# Mutants of a nanobody designed against Ferrovum ribonuclease HI

Target, ribonuclease HI from Ferrovum: MTQITFPNNRPIDAYTDGSHNPNTGESDWGVVFVVDGIDVGRAGGKLFGNIDPFRAELHALIGAVRLTPPRSIVTFYTDSLFVVTVYGKRYYDQAPELWNEFLNAVGDKVIRLEWIKGHAENEHNLEADLIARKVAGR

Starting nanobody (each chain is numbered sequentially): QLQLVESGGGLVQAGGSMRLSCAASGSISNDMMGWHRQAPGKQRELVAYIMDGWTFYDDSVKGRFTISRDNTKNTVYLQMNSLKVEDTAVYYCARMDTQRDDFAYWGQGTQVTVSS

Predicted complex (target, then binder):
């Protein structure tokens, strides 16, 4: 398990990205954690099973939130409009099992999801994508 | 297979108003539908989307543009007010492919030109 040290009682920014390669069928996730503008840690992993791009993004949220401390305040930045919208509406018709896994991992944390325009606008999201690809051995 | 056809574009003076329409060949009542635009030499960018009663607007158009949907006509609208020269672009309608997590099923686009 990756160990990341978070400054006490500081809001955490989590830049997540799920990756799916349609040519190989491989999927991965990555995250870059930023506190007070400083990269405090990175993580990622391979995804196995029937993982489409939407589910890869959900796995990135799940993996990232599990690494944050209890009762932390976390803003997740994702390039997935659908994920942000579904979370905002609490409309979990697609992949309800993954949403339940995410919400259980959230526990007593205070979270927000924010949409960002993908790699063109945010270097941390690009770094999360690169982390995901590196974990897959790409 | 869903087809989307945009209409309503044209030439308008700055400060003016225009309404774009996006007619769908089938039901869109449960879909995330979006308007995008592409100015000359620039990448296509999201302008607004609607999913059920939930809406989103890019900061550059917030307060000036309104997205709406008429499910009985399978049509999405973009009401554009207080138009600026910077709003000049080809406007595209699209539906989100939820499993691919990306907009797909694009229309052909409609040109909006705002003159000063």
């Amino acid at each position: 398990m990756t160990q990341i040290t978070f400054p006490n009682n500081r809001p955490i920014d989590a830049y997540t990205d799920g990756s799916h390669n349609p040519n190989t069928g491989e999927s991965d996730w990555g995250v870059v954690f930023v506190v007070d503008g400083i990269d405090v840690g990175r993580a990622g992993g391979k995804l196995f099973g029937n993982i489409d791009p939407f589910r890869a993004e959900l796995h990135a949220l799940i993996g990232a939130v599990r690494l944050t401390p209890p009762r932390s305040i976390v803003t997740f930045y994702t390039d997935s409009l659908f994920v942000v919208t579904v979370y905002g509406k609490r409309y979990y018709d697609q992949a309800p099992e993954l949403w339940n896994e995410f919400l259980n991992a959230v526990g007593d944390k205070v979270i927000r999801l924010e949409w960002i325009k993908g790699h063109a606008e945010n270097e941390h999201n690009l770094e999360a994508d690169l982390i995901a690809r590196k974990v897959a051995g790409r | 297979q869903l087809q989307l056809v945009e209409s309503g574009g044209g030439l308008v003076q700055a400060g003016g108003s225009m309404r774009l329409s996006c007619a769908a060949s089938g039901s869109i009542s449960n879909d995330m539908m979006g308007w995008h635009r592409q100015a000359p030499g620039k990448q296509r960018e999201l302008v607004a989307y609607i999913m059920d009663g939930w809406t989103f607007y890019d900061d550059s158009v917030k307060g000036r543009f309104t997205i709406s949907r008429d499910n009985t006509k399978n049509t999405v609208y973009l009401q554009m007010n207080s138009l600026k020269v910077e709003d000049t672009a080809v406007y595209y309608c699209a539906r989100m492919d939820t499993q691919r997590d990306d907009f797909a099923y694009w229309g052909q686009g409609t040109q909006v030109t705002v003159s000063s």

All structures and effects on binding described here are computational predictions, not measurements.

## Mutant 1: W54H

The binder's W54, in CDR2, rests against target T85, G88 and K89. Replacing it with histidine has a negative predicted effect, and the starting design remains the incumbent. The mutant cannot be placed reliably on the target, but the smaller, more polar ring probably covers this patch less well.

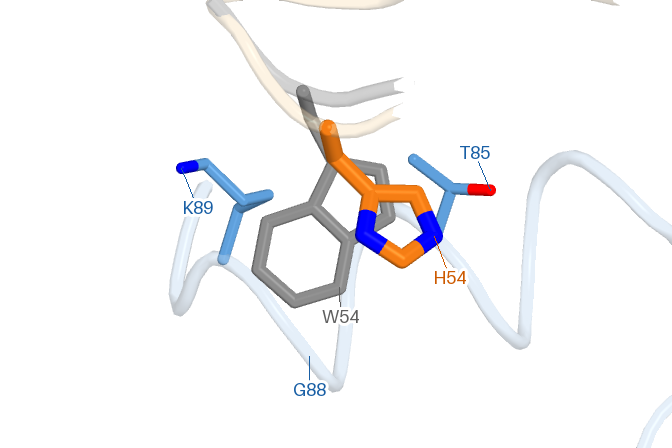
W54H beside target T85, G88 and K89, with the old side chain in gray, the new one in orange and target residues in blue. In every panel, a dashed line is a polar contact in that particular model; only those that persist from model to model count as bonds in the text.

## Mutant 2: Q99N and D101P

In the binder's CDR3, Q99 forms a backbone-to-backbone hydrogen bond with target F54, while D101 contacts target P53 and F54 and hydrogen-bonds to S80. Predicted affinity falls when they become asparagine and proline. No dependable complex emerges. Proline cannot reproduce aspartate's side-chain hydrogen bonding, although either mutation could be responsible.

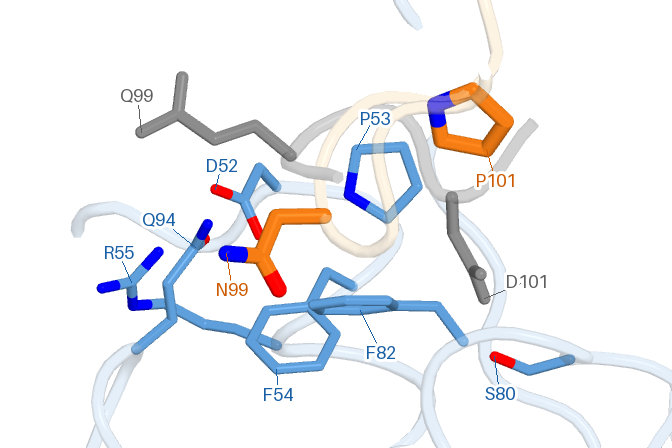
Q99N and D101P overlaid on the incumbent's pose, near target P53, F54 and S80.

## Mutant 3: W54L and Q99S

Leucine replaces the binder tryptophan lying on target T85, G88 and K89, and serine replaces the glutamine whose backbone pairs with target F54. The predicted effect is negative. The binding geometry is uncertain; losing the broad indole ring is a plausible cause, but this pair does not isolate it.

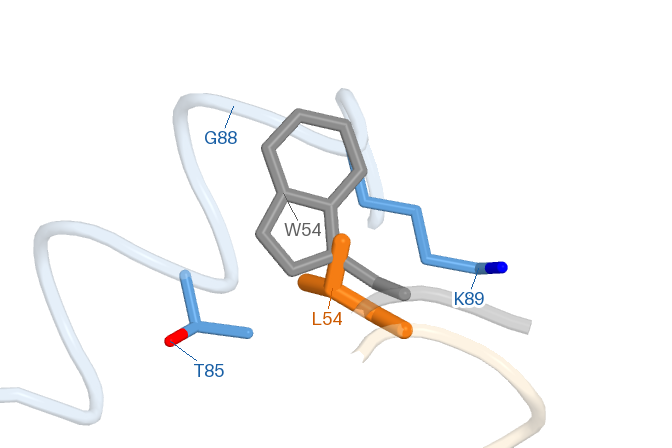
W54L with target T85, G88 and K89.

## Mutant 4: M32L

M32, in the binder's CDR1, touches the helical target residues F82 and T85. With leucine here, predicted affinity falls. The new contacts cannot be assigned with confidence, though a branched side chain may fit the helix surface less easily than flexible methionine.

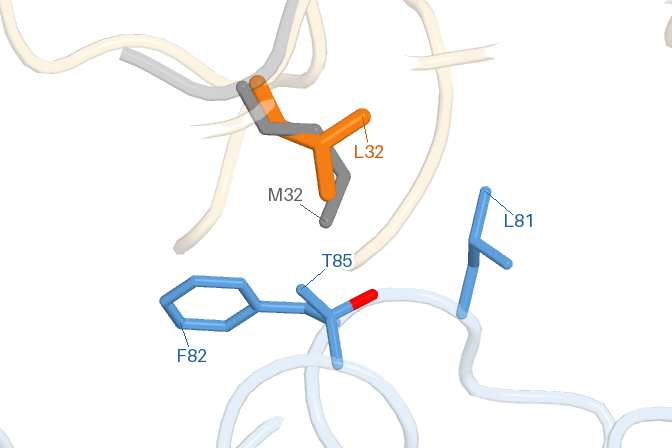
M32L with target L81, F82 and T85.

## Mutant 5: M51Y

This mutation puts tyrosine in place of binder M51, a CDR2 residue contacting target F82 and T85. Predicted affinity is essentially unchanged, so the incumbent keeps methionine. Tyrosine retains both contacts and reaches target K89, while binder W54 loses touch with T85. The gain and loss may cancel.

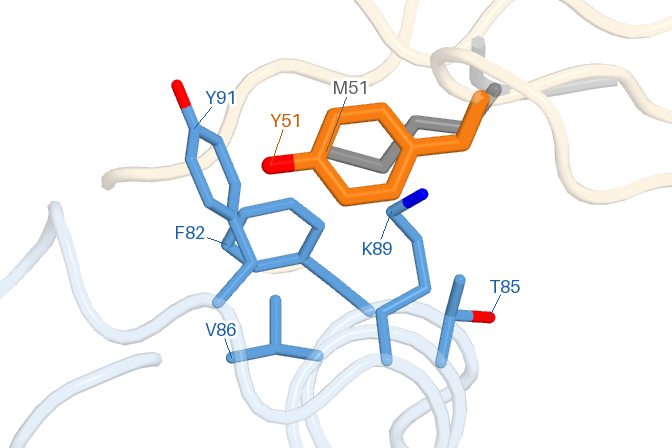
M51Y among target F82, T85, V86, K89 and Y91.

## Mutant 6: D52L

The binder's D52, in CDR2, forms a salt bridge with target K89 and is changed to leucine. The predicted effect is positive, and this mutant becomes the incumbent.

L52 lies against target Y91, and its neighbors change partners: binder M51 trades target T85 for V86, and binder W54 trades G88 for Y91. A hydrophobic cluster around Y91 seems to be worth more than the salt bridge. This is chemically reasonable, since surface charges must shed favorable interactions with water in order to pair.

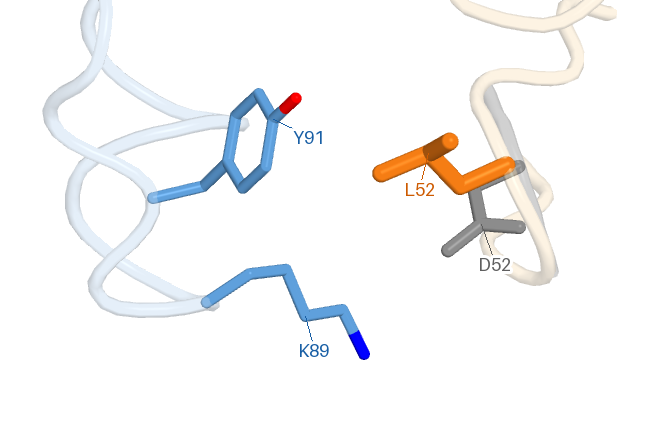
D52L with target K89 and Y91.

## Mutant 7: Q99S

Binder Q99, hydrogen-bonded through its main chain to target F54, now becomes serine on its own. The predicted effect is neutral, and the mutation is not retained. S99 makes the same bond, and binder D101 picks up a contact with target P53. Because the bond uses backbone atoms, the long side chain is probably dispensable. This also points to W54L as the likelier liability in mutant 3.

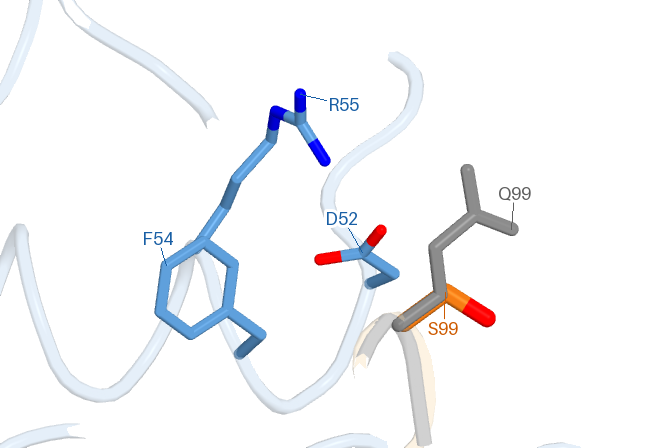
Q99S with target D52, F54 and R55.

## Mutant 8: W54M

In the incumbent, W54 leans on target K89 and Y91. Substituting methionine makes predicted affinity fall and leaves the docking uncertain. Together with the histidine and leucine mutants, this suggests that the site favors a large, flat surface that neither a small ring nor an aliphatic chain supplies.

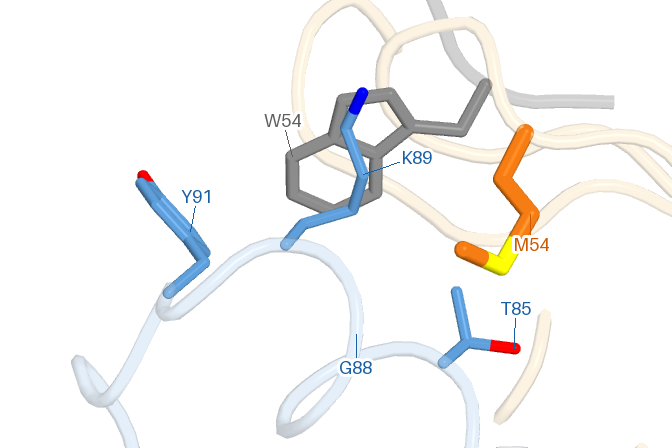
W54M with target T85, G88, K89 and Y91.

## Mutant 9: D101Q

Glutamine replaces binder D101, which sits against target F54 and S80 and hydrogen-bonds to the latter. Predicted affinity falls sharply. There is no trustworthy structure to inspect, but the single mutation shows that this position is sensitive. A longer, neutral side chain may be unable to meet S80 as the short carboxylate does.

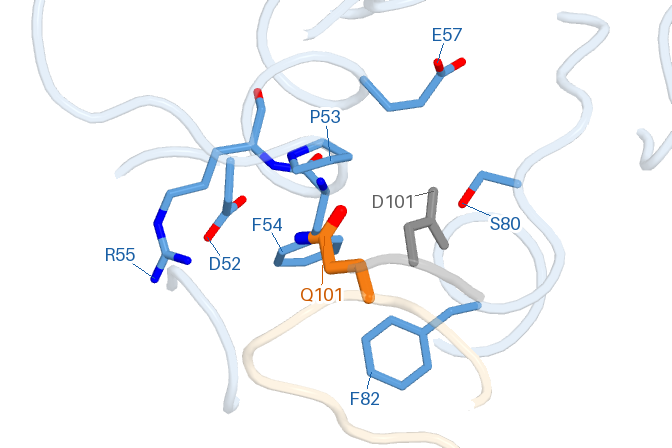
D101Q superimposed on the incumbent's pose, near target P53, F54, E57 and S80.

## Mutant 10: M96L

The binder's M96, in CDR3, contacts target F82. Changing it to leucine has a negative predicted effect, and the resulting complex is poorly defined. As at binder position 32, hydrophobicity alone seems insufficient, and methionine's reach and flexibility may help it follow the aromatic ring.

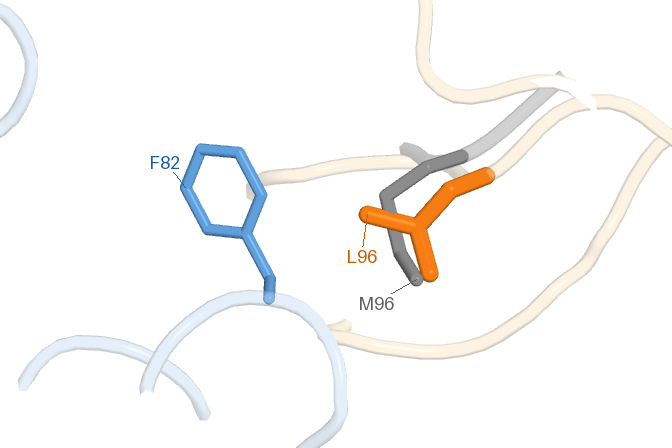
M96L with target F82.

## Mutant 11: R100Q

Binder R100, a CDR3 residue that only grazes target P53, becomes glutamine. Predicted affinity rises, giving a new incumbent with D52L and R100Q. Q100 makes fuller contact with P53. The shorter, uncharged side chain may settle more readily against the proline ring, although this modest contact change may not be the whole explanation.

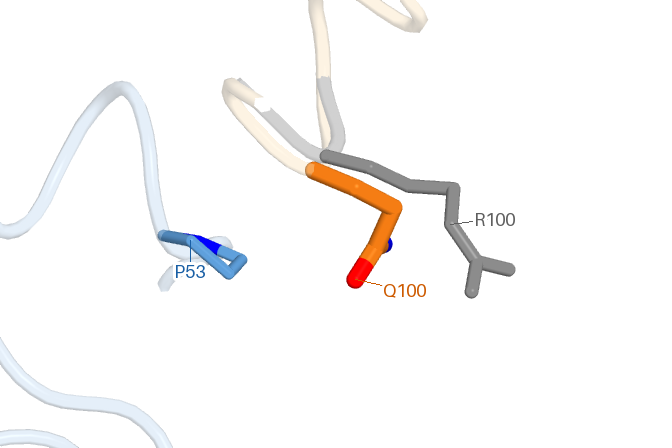
R100Q with target P53.

## Mutant 12: Q99R and D101L

Arginine replaces binder Q99, which touches target D52 and pairs with the F54 backbone. Leucine replaces binder D101, which contacts target P53, F54 and S80. The predicted effect is strongly negative, with no reliable binding mode. Leucine's side chain cannot hydrogen-bond to S80, a likely cost given the sensitivity of position 101, but the bulky arginine may contribute too.

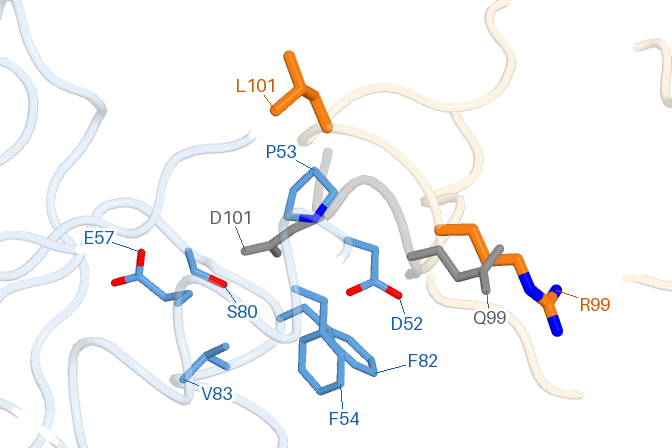
Q99R and D101L overlaid on the incumbent's pose, near target D52, P53, F54 and S80.

## Mutant 13: T98V and Q99S

Binder T98, in CDR3, lies against target F82 and Q94 and becomes valine. Its neighbor Q99, in contact with target D52 and the F54 backbone, becomes serine. Predicted affinity rises markedly, and both mutations join the incumbent.

V98 keeps threonine's contacts and adds target F54, while S99 preserves those of glutamine. Valine resembles threonine in shape but has a methyl in place of the hydroxyl, which should suit a site bordered by two phenylalanines. Since Q99S alone is neutral in an earlier background, T98V is the likelier source of the gain, though it is not tested separately.

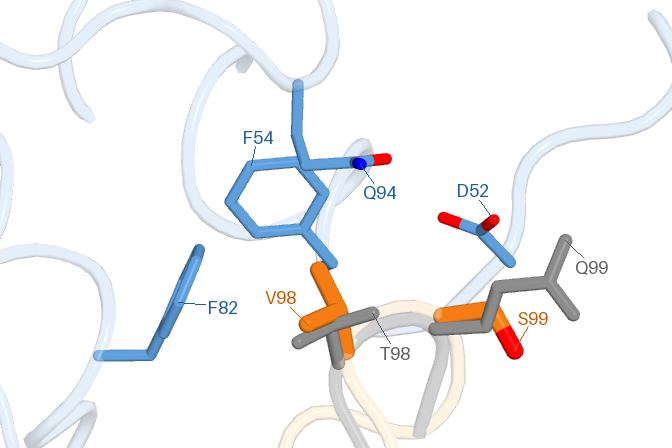
T98V and Q99S with target D52, F54, F82 and Q94.

## Mutant 14: D101E and F103R

Binder D101 contacts target P53, F54 and S80 and lies near the like-charged E57, while binder F103 rests on target L81. With glutamate and arginine in their respective places, predicted affinity falls steeply. The new contacts are unresolved. Glutamate keeps the charge but may be too long for the S80 hydrogen bond, and arginine may be a poor partner for nonpolar L81. Their contributions cannot be separated.

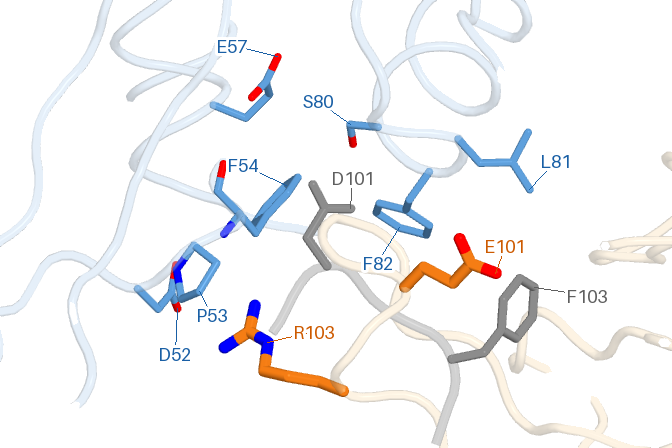
D101E and F103R laid onto the incumbent's pose, near target F54, E57, S80 and L81.

## Mutant 15: S99P and D101K

Proline replaces binder S99, the backbone partner of target F54, and lysine replaces binder D101, which bonds to target S80 near E57. The predicted effect is strongly negative, and the incumbent stands. No convincing complex is obtained. Lysine might be expected to attract E57, but any such benefit is apparently outweighed, perhaps by loss of the S80 bond or by proline, which lacks an amide hydrogen and constrains the backbone.

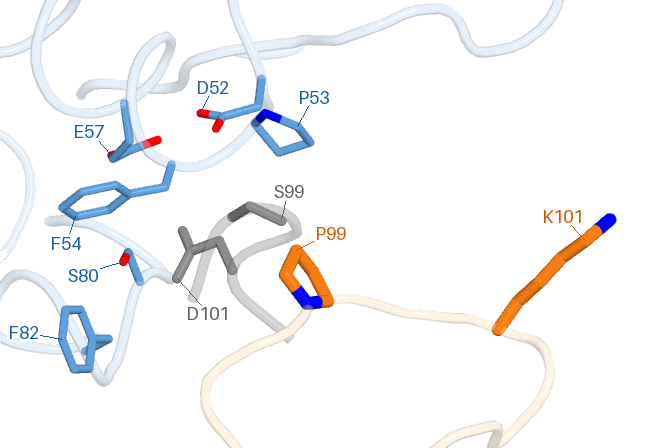
S99P and D101K overlaid on the incumbent's pose, near target D52, F54, E57 and S80.

## Final design: D52L, T98V, Q99S and R100Q

Mutant 13 is the best design overall, with a confidently modelled interface and a predicted affinity far above that of the start.

Final sequence: QLQLVESGGGLVQAGGSMRLSCAASGSISNDMMGWHRQAPGKQRELVAYIMLGWTFYDDSVKGRFTISRDNTKNTVYLQMNSLKVEDTAVYYCARMDVSQDDFAYWGQGTQVTVSS

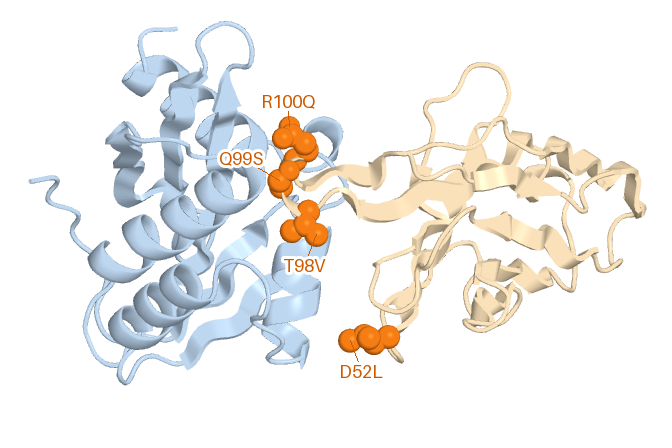
The final complex, with the target in pale blue, the binder in pale orange and the side chains of D52L, T98V, Q99S and R100Q as orange spheres.

The predictions favor a binder that covers the target's helical L81, F82, T85 and V86 with well-fitted, largely nonpolar side chains. Binder M32, M51, M96 and V98 surround F82, with the small hydrophobic V98 also reaching target F54. Binder F103 and Y49 cover L81, and Y49 hydrogen-bonds to T85. Near target K89 and Y91, the preference is for leucine over aspartate at binder position 52 and for tryptophan at 54. Binder L46 and F56 on target W115, and a salt bridge from binder D58 to target K117, extend the interface but are untested.

Around target P53, F54 and S80, the predictions favor a backbone free to hydrogen-bond at binder position 99, where serine or glutamine serves, along with glutamine over arginine at 100 and aspartate at 101. Every mutant that replaces this aspartate has lower predicted affinity, despite its proximity to target E57. The other changes they argue against are shrinking W54 and exchanging M32 or M96 for leucine.